Designing a minibinder for a DUF736 protein

The target is a DUF736 domain-containing protein from Alphaproteobacteria: MAHIGIFKRKNDGYKGAIRTLALDREIDIIPAVKSDAENAPDYRVLSGEVEIGAGWKRTGERAGDYVALVIDDPSFAYPIRANLFHLERDSDIFHLSWTRPSRRQT

The starting design is an 88-residue minibinder: SPIIMMLIIIDVFYNEYKEEGEKSALDYFRSLLRGFLSSIPKEVAPETFPILRKVALKNIGELFRNKPDVARKGLEVYDEVVKEVEAQ

Folding the sequences together gives this model.
């Protein structure tokens, strides 16, 4: 599991950065446009003015609420699935955590 | 805090189950555990993995109380990943 970004609340969203070997980008996570679609995202993920992904609010019954993110680009072999969560209750810092997808065996 | 991280992973597992079903949830739980458990230093892993197993047993059992087969498979995934990490 890798912590690939640090964010703070900003308005009704989050602002921070993703920093990996291949990515060094300031990221805005802002409320999505209202939609009646089932499972519509709660957030849009932006790098500058370019939308690169989406997010969903999730209730965590054991450790509290978090945001599930999907970020994608044609240069990625797979979409980045990541979770934005609050590790320290007395901090305003949110951690974006990524994990490599499991390969299924038959 | 490894206990807090384990609780987060269990929450993500349960939410994936609710959104995408058992197969997707077990697969995602496995990849989260592989990333997390392999990050625990080998020096403290023998003491830490049994503690995390107790956390998993309690919390998965409570969240999946109406789906005992899924709870069992979740704990089996935990045990399989521990064996994988210990074999590394």
């Amino acid at each position: 599991m890798a912590h690939i970004g640090i964010f703070k609340r900003k308005n009704d969203g989050y602002k921070g950065a993703i920093r990996t070997l291949a990515l060094d980008r300031e990221i805005d996570i802002i409320p999505a446009v209202k939609s009646d679609a089932e499972n519509a995202p709660d957030y849009r993920v932006l790098s500058g003015e370019v939308e690169i992904g989406a997010g969903w609010k999730r209730t965590g019954e054991r450790a509290g609420d978090y945001v599930a993110l999907v970020i994608d680009d044609p240069s990625f072999a797979y979409p980045i699935r990541a979770n934005l969560f609050h590790l320290e209750r007395d901090s305003d810092i949110f951690h974006l955590s990524w994990t490599r997808p499991s390969r299924r065996q038959t | 805090s490894p206990i807090i991280m384990m609780l987060i992973i269990i929450d993500v597992f349960y939410n994936e189950y609710k959104e995408e079903g058992e197969k997707s949830a077990l697969d995602y739980f496995r990849s989260l555990l592989r990333g997390f458990l392999s990050s625990i230093p080998k020096e403290v892993a023998p003491e830490t993995f049994p503690i995390l197993r107790k956390v998993a047993l309690k919390n998965i059992g409570e969240l999946f109380r109406n789906k005992p087969d899924v709870a069992r498979k979740g704990l089996e995934v935990y045990d399989e990943v521990v064996k994988e990490v210990e074999a590394q």

The binder's first helix lies across target strand residues Arg58, Tyr66, Arg81 and Phe85 and the loop from Thr59 to Ala63. Its second helix meets target Met1, Asn83, Thr99 and Pro101, and its third reaches target Glu61 and Arg62. All structures and binding effects here are computed, not measured. Each variant edits the working design, the best so far, and is compared with it.

What does E16K do in the first helix?

Prediction: Computed binding goes down sharply. Binder Glu16 forms a salt bridge with target Arg81, whereas lysine finds no steady partner, and second-helix contacts loosen too. Placing a positive charge near arginine is a likely cause.

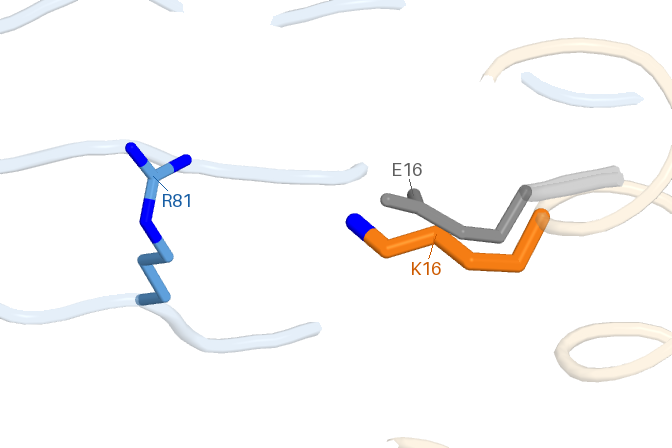
E16K beside target Arg81, with the old side chain gray, the new one orange and target residues blue. Here and below, any dashes link polar atoms that lie close in one sampled model; some don't hold up in repeat predictions, and the text doesn't count them.

How do N15K, K23N and L63A fare together?

Prediction: The variant is far less likely to bind, by the model, which cannot place it reliably. Beforehand, binder Asn15 hydrogen-bonds to target Tyr66 and the Thr59 backbone, binder Leu63 rests against target Glu61 and Arg62, and binder Lys23 has no lasting contact. Losing either the hydrogen bonds or the packing could explain the drop.

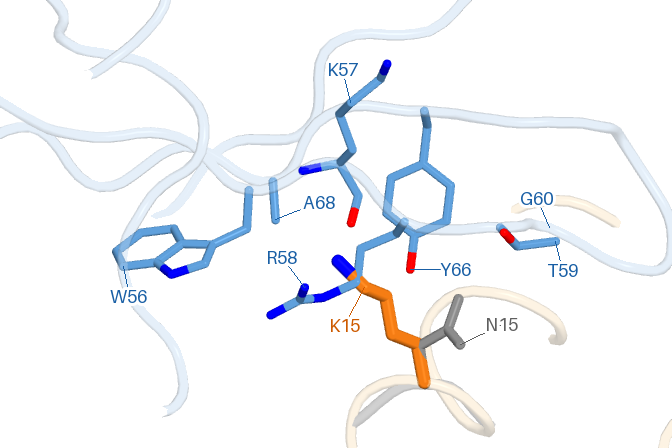
N15K, overlaid on the earlier design's pose, near target Arg58, Thr59 and Tyr66.

What about F36Y in the second helix?

Prediction: It is superior by the score and joins the working design. Both rings only graze target Met1, so the contacts do not explain the gain.

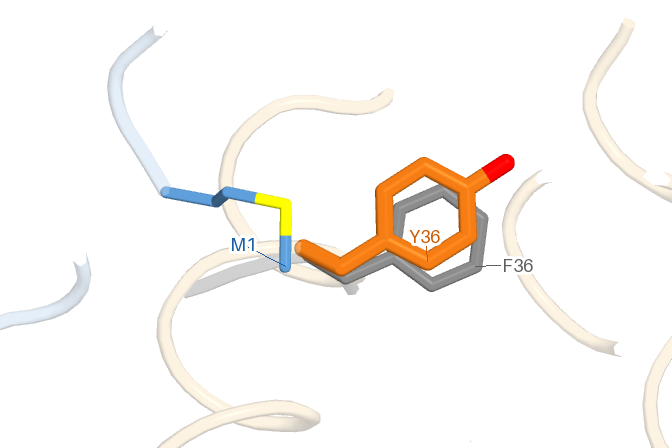
F36Y beside target Met1.

What happens with V12L, E16K and E62L combined?

Prediction: Computed binding falls steeply, and the pose shifts. Binder Leu12 only brushes target Tyr66, against which valine packs, and the binder loses its salt bridges to target Arg81 and Arg62. E16K is very costly alone, so the effects of the leucines remain unclear.

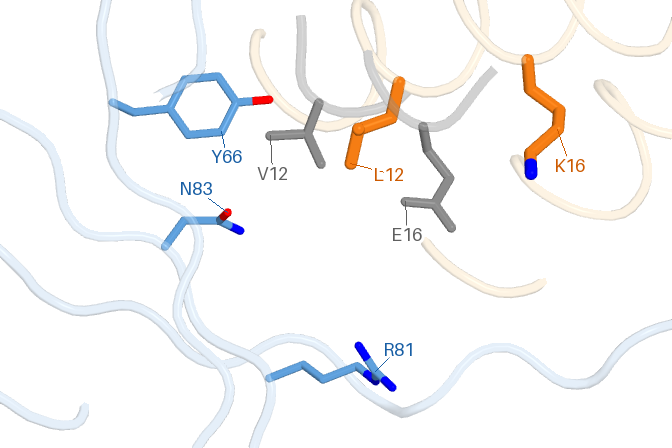
V12L and E16K with target Tyr66, Arg81 and Asn83.

How does V12I fare?

Prediction: Computed binding goes up, and the edit is kept. Binder Ile12 retains the packing against target Tyr66 and also reaches Asn83. It probably fills a little spare room while preserving valine's branched shape.

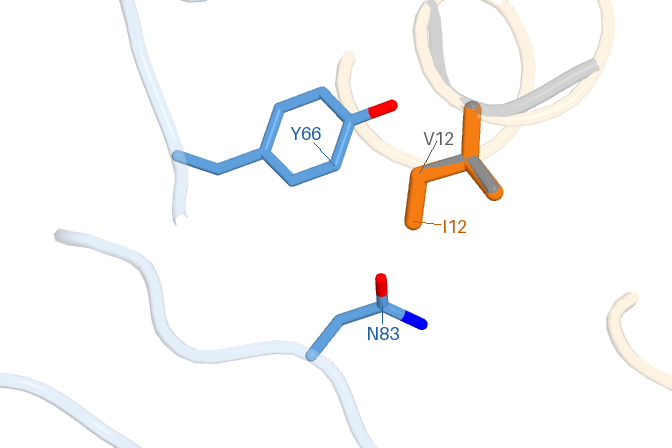
V12I with target Tyr66 and Asn83.

What does D11E change?

Prediction: The variant is far inferior by the score. Binder Asp11 hydrogen-bonds to the backbone of target Glu61, Arg62 and Ala63. Glutamate keeps those bonds, but target Arg62 loses contact with binder residues 7, 11 and 59 through packing or side-chain hydrogen bonding, and lies near the like-charged binder Arg65. The extra methylene seems to upset the fit around this loop.

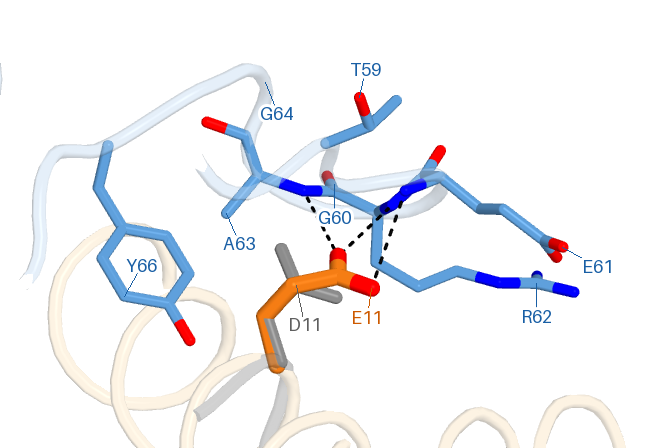
D11E with the target loop from Thr59 to Gly64 and Tyr66.

And E16W?

Prediction: It is less likely to bind, by the model. Tryptophan replaces the salt bridge to target Arg81 with a glancing touch, and binder Tyr28 stops packing against that arginine. A large ring appears to be a poor substitute for negative charge here.

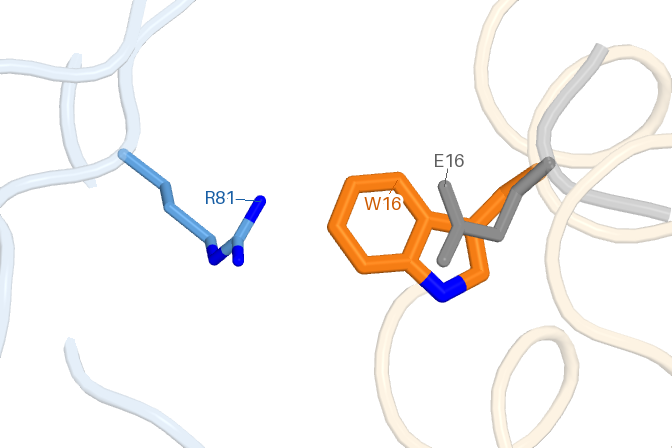
E16W beside target Arg81.

How does S31M play out in the second helix?

Prediction: Computed binding goes down. Methionine keeps the backbone hydrogen bond to target Thr99 and extends the packing from Pro101 to Thr99 and Arg100. However, binder Asp27 loses its backbone bond to target Ser102, and binder Leu32 leaves target Thr99. The larger side chain may crowd its neighbours off this loop.

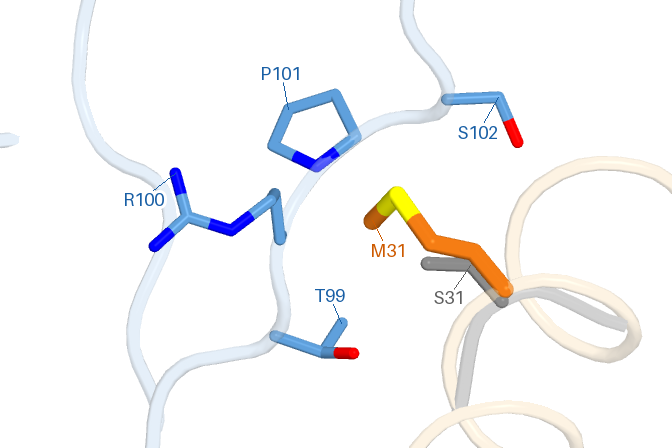
S31M with target Thr99, Arg100, Pro101 and Ser102.

What is the effect of E19Q?

Prediction: The score is about level, and the working design stands. Both side chains lie against target Arg58, suggesting that the charge at binder position 19 contributes little.

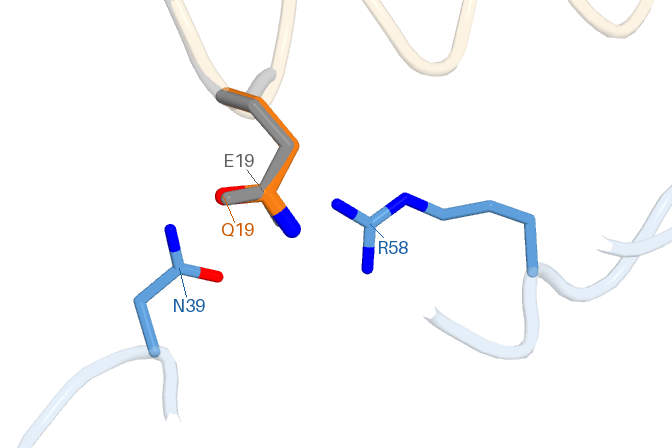
E19Q with target Asn39 and Arg58.

What do L7M, E19Q and E62R do together?

Prediction: The combination is inferior by the score. Binder Met7 adds target Ala63 to its contact with Arg62, and binder Gln19 stays against target Arg58. At binder position 62, a salt bridge with target Arg62 becomes a meeting of two positive charges. That repulsion is the likeliest cause, though the edit is not tested alone.

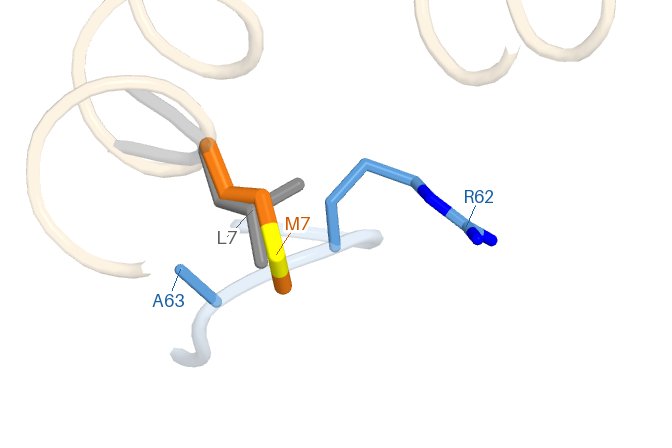
L7M with target Arg62 and Ala63.

How does the set I8Y, I12V and E16D fare?

Prediction: It is more likely to bind, by the model, and all three edits are carried forward. Binder Ile8 packs against target Ala63 and Phe85; tyrosine also reaches Tyr66, His86 and Leu87 and hydrogen-bonds to the backbone of Asp65 and His86. The restored binder Val12 touches target Tyr66 and Phe85, while binder Asp16 preserves the bridge to target Arg81. The tyrosine's ring and hydroxyl offer a plausible explanation, but the gain belongs to the set.

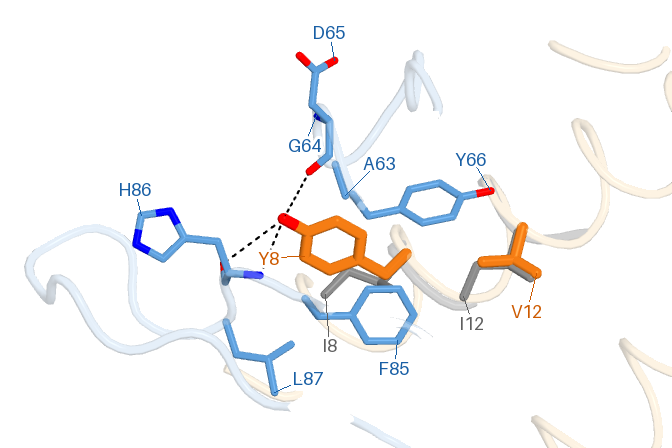
I8Y and I12V with target Ala63, Asp65, Tyr66, Phe85, His86 and Leu87.

What does K23E do in the second helix?

Prediction: Computed binding hardly moves, so the edit is not kept. Binder Lys23 has no steady partner, while glutamate forms a salt bridge with target Arg103, as binder Asp27 now does too. Pairings near the target's chain end may be too exposed or mobile to add much.

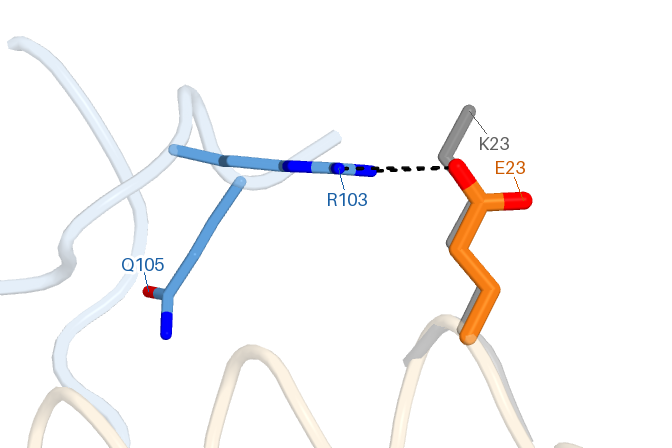
K23E with target Arg103 and Gln105.

And K23A at the same position?

Prediction: The score is essentially unchanged, and lysine stays. Neither side chain holds onto the target, although binder Asp27 gains a hydrogen bond to target Ser102. Position 23 appears tolerant.

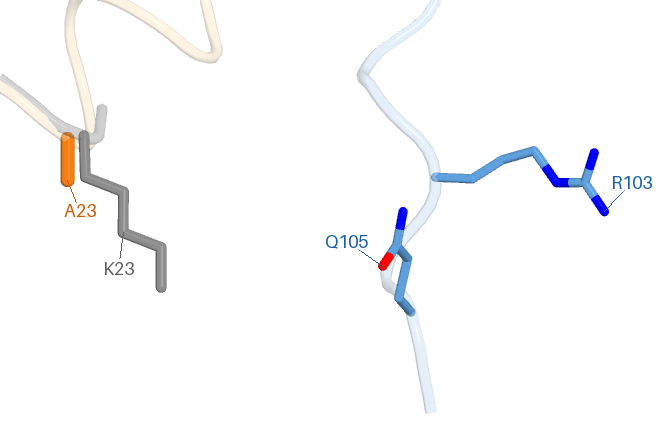
K23A with target Arg103 and Gln105.

What comes of I9R, D16T and E19V?

Prediction: Computed binding drops a long way. Binder Arg9 trades isoleucine's packing against target Met1 for a hydrogen bond to Ser97, and binder Met5 loses target Met1 and Phe85. Binder Thr16 cannot form the bridge to target Arg81, though binder Glu20 picks one up, and binder Val19 gives up only faint contacts. Disturbed hydrophobic packing and the missing acid at 16 may both contribute.

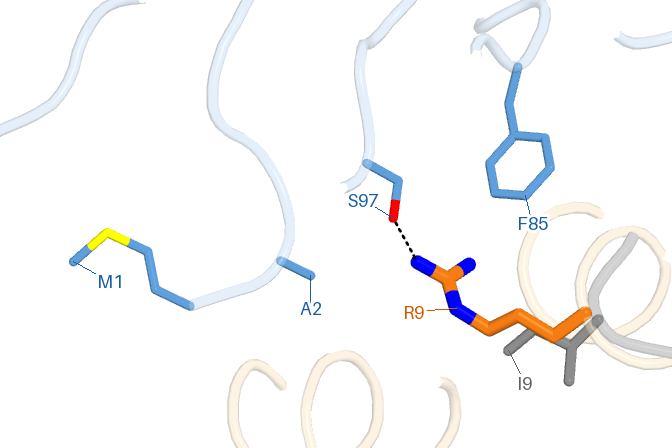
I9R with target Met1, Ala2, Phe85 and Ser97.

How about Y14R in the first helix?

Prediction: The variant is about as likely to bind, by the model, and is not adopted. Binder Tyr14 only skims target Glu61, and arginine makes no lasting contact despite the opposite charge.

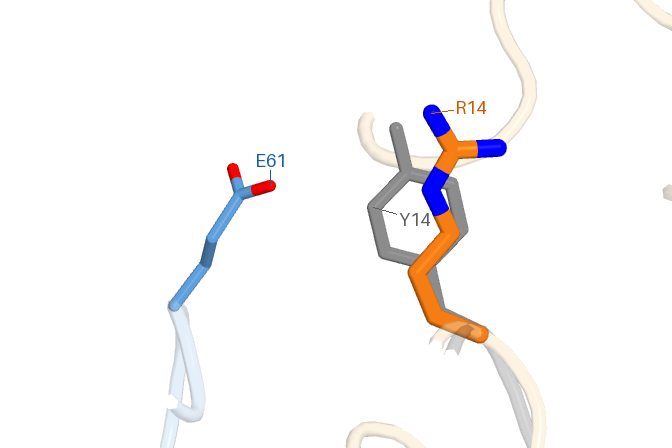
Y14R beside target Glu61.

What does Y28F do in the second helix?

Prediction: It is greatly inferior by the score. Phenylalanine still packs against target Arg81 and adds Thr99, but lacks the hydroxyl that bonds to target Asn83. Binder Ser31 also slips from target Pro101 and Ser102, suggesting that the hydroxyl helps seat this helix.

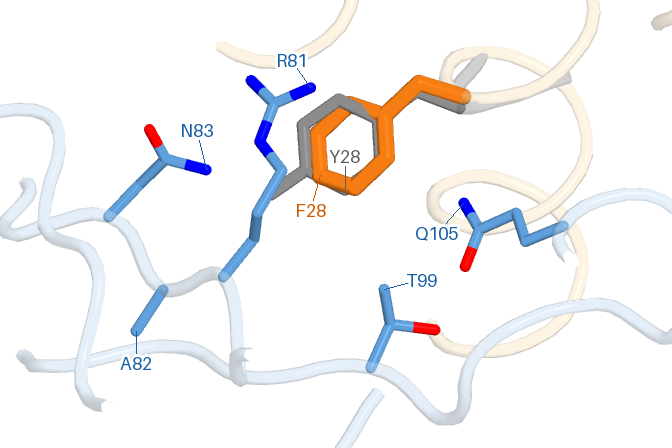
Y28F with target Arg81, Asn83 and Thr99.

The best design overall carries I8Y, E16D and F36Y, with position 12 back at valine. It is far superior to the start by the score, and its interface is predicted with confidence: SPIIMMLYIIDVFYNDYKEEGEKSALDYFRSLLRGYLSSIPKEVAPETFPILRKVALKNIGELFRNKPDVARKGLEVYDEVVKEVEAQ

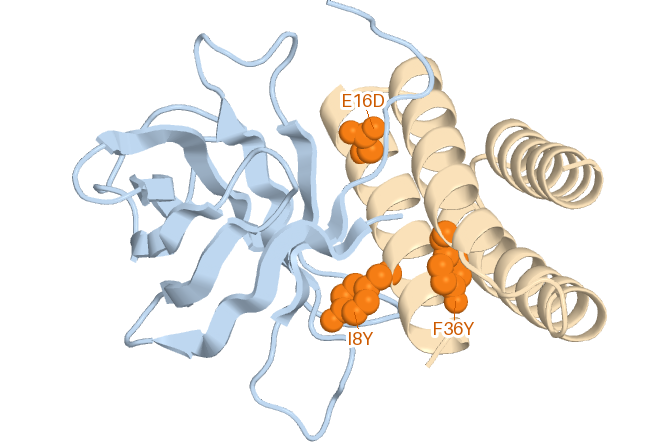
The final complex, with the target pale blue, the binder pale orange and side chains that differ from the start as orange spheres.

What does this target want from a binder?

The predictions favor acids facing its arginines: aspartate or glutamate at binder position 16 for target Arg81 and, less certainly, glutamate at 62 for target Arg62. They favor short Asp11 against the target's Glu61 to Ala63 backbone, Tyr28 with its hydroxyl on target Asn83, and small Ser31 beside target Pro101. Valine or isoleucine suits position 12, against target Tyr66, and tyrosine is preferred at 36 for reasons that are unclear.

Evidence from combined edits also supports Tyr8 between target Ala63 and Phe85, hydrophobic Ile9 at target Met1, and retaining Asn15 and Leu63. Binder positions 14, 19 and 23 tolerate the single edits tried. The changes to avoid are a positive or uncharged residue at 16, a longer side chain at 11 or 31, loss of the hydroxyl at 28, and probably a positive charge at 62.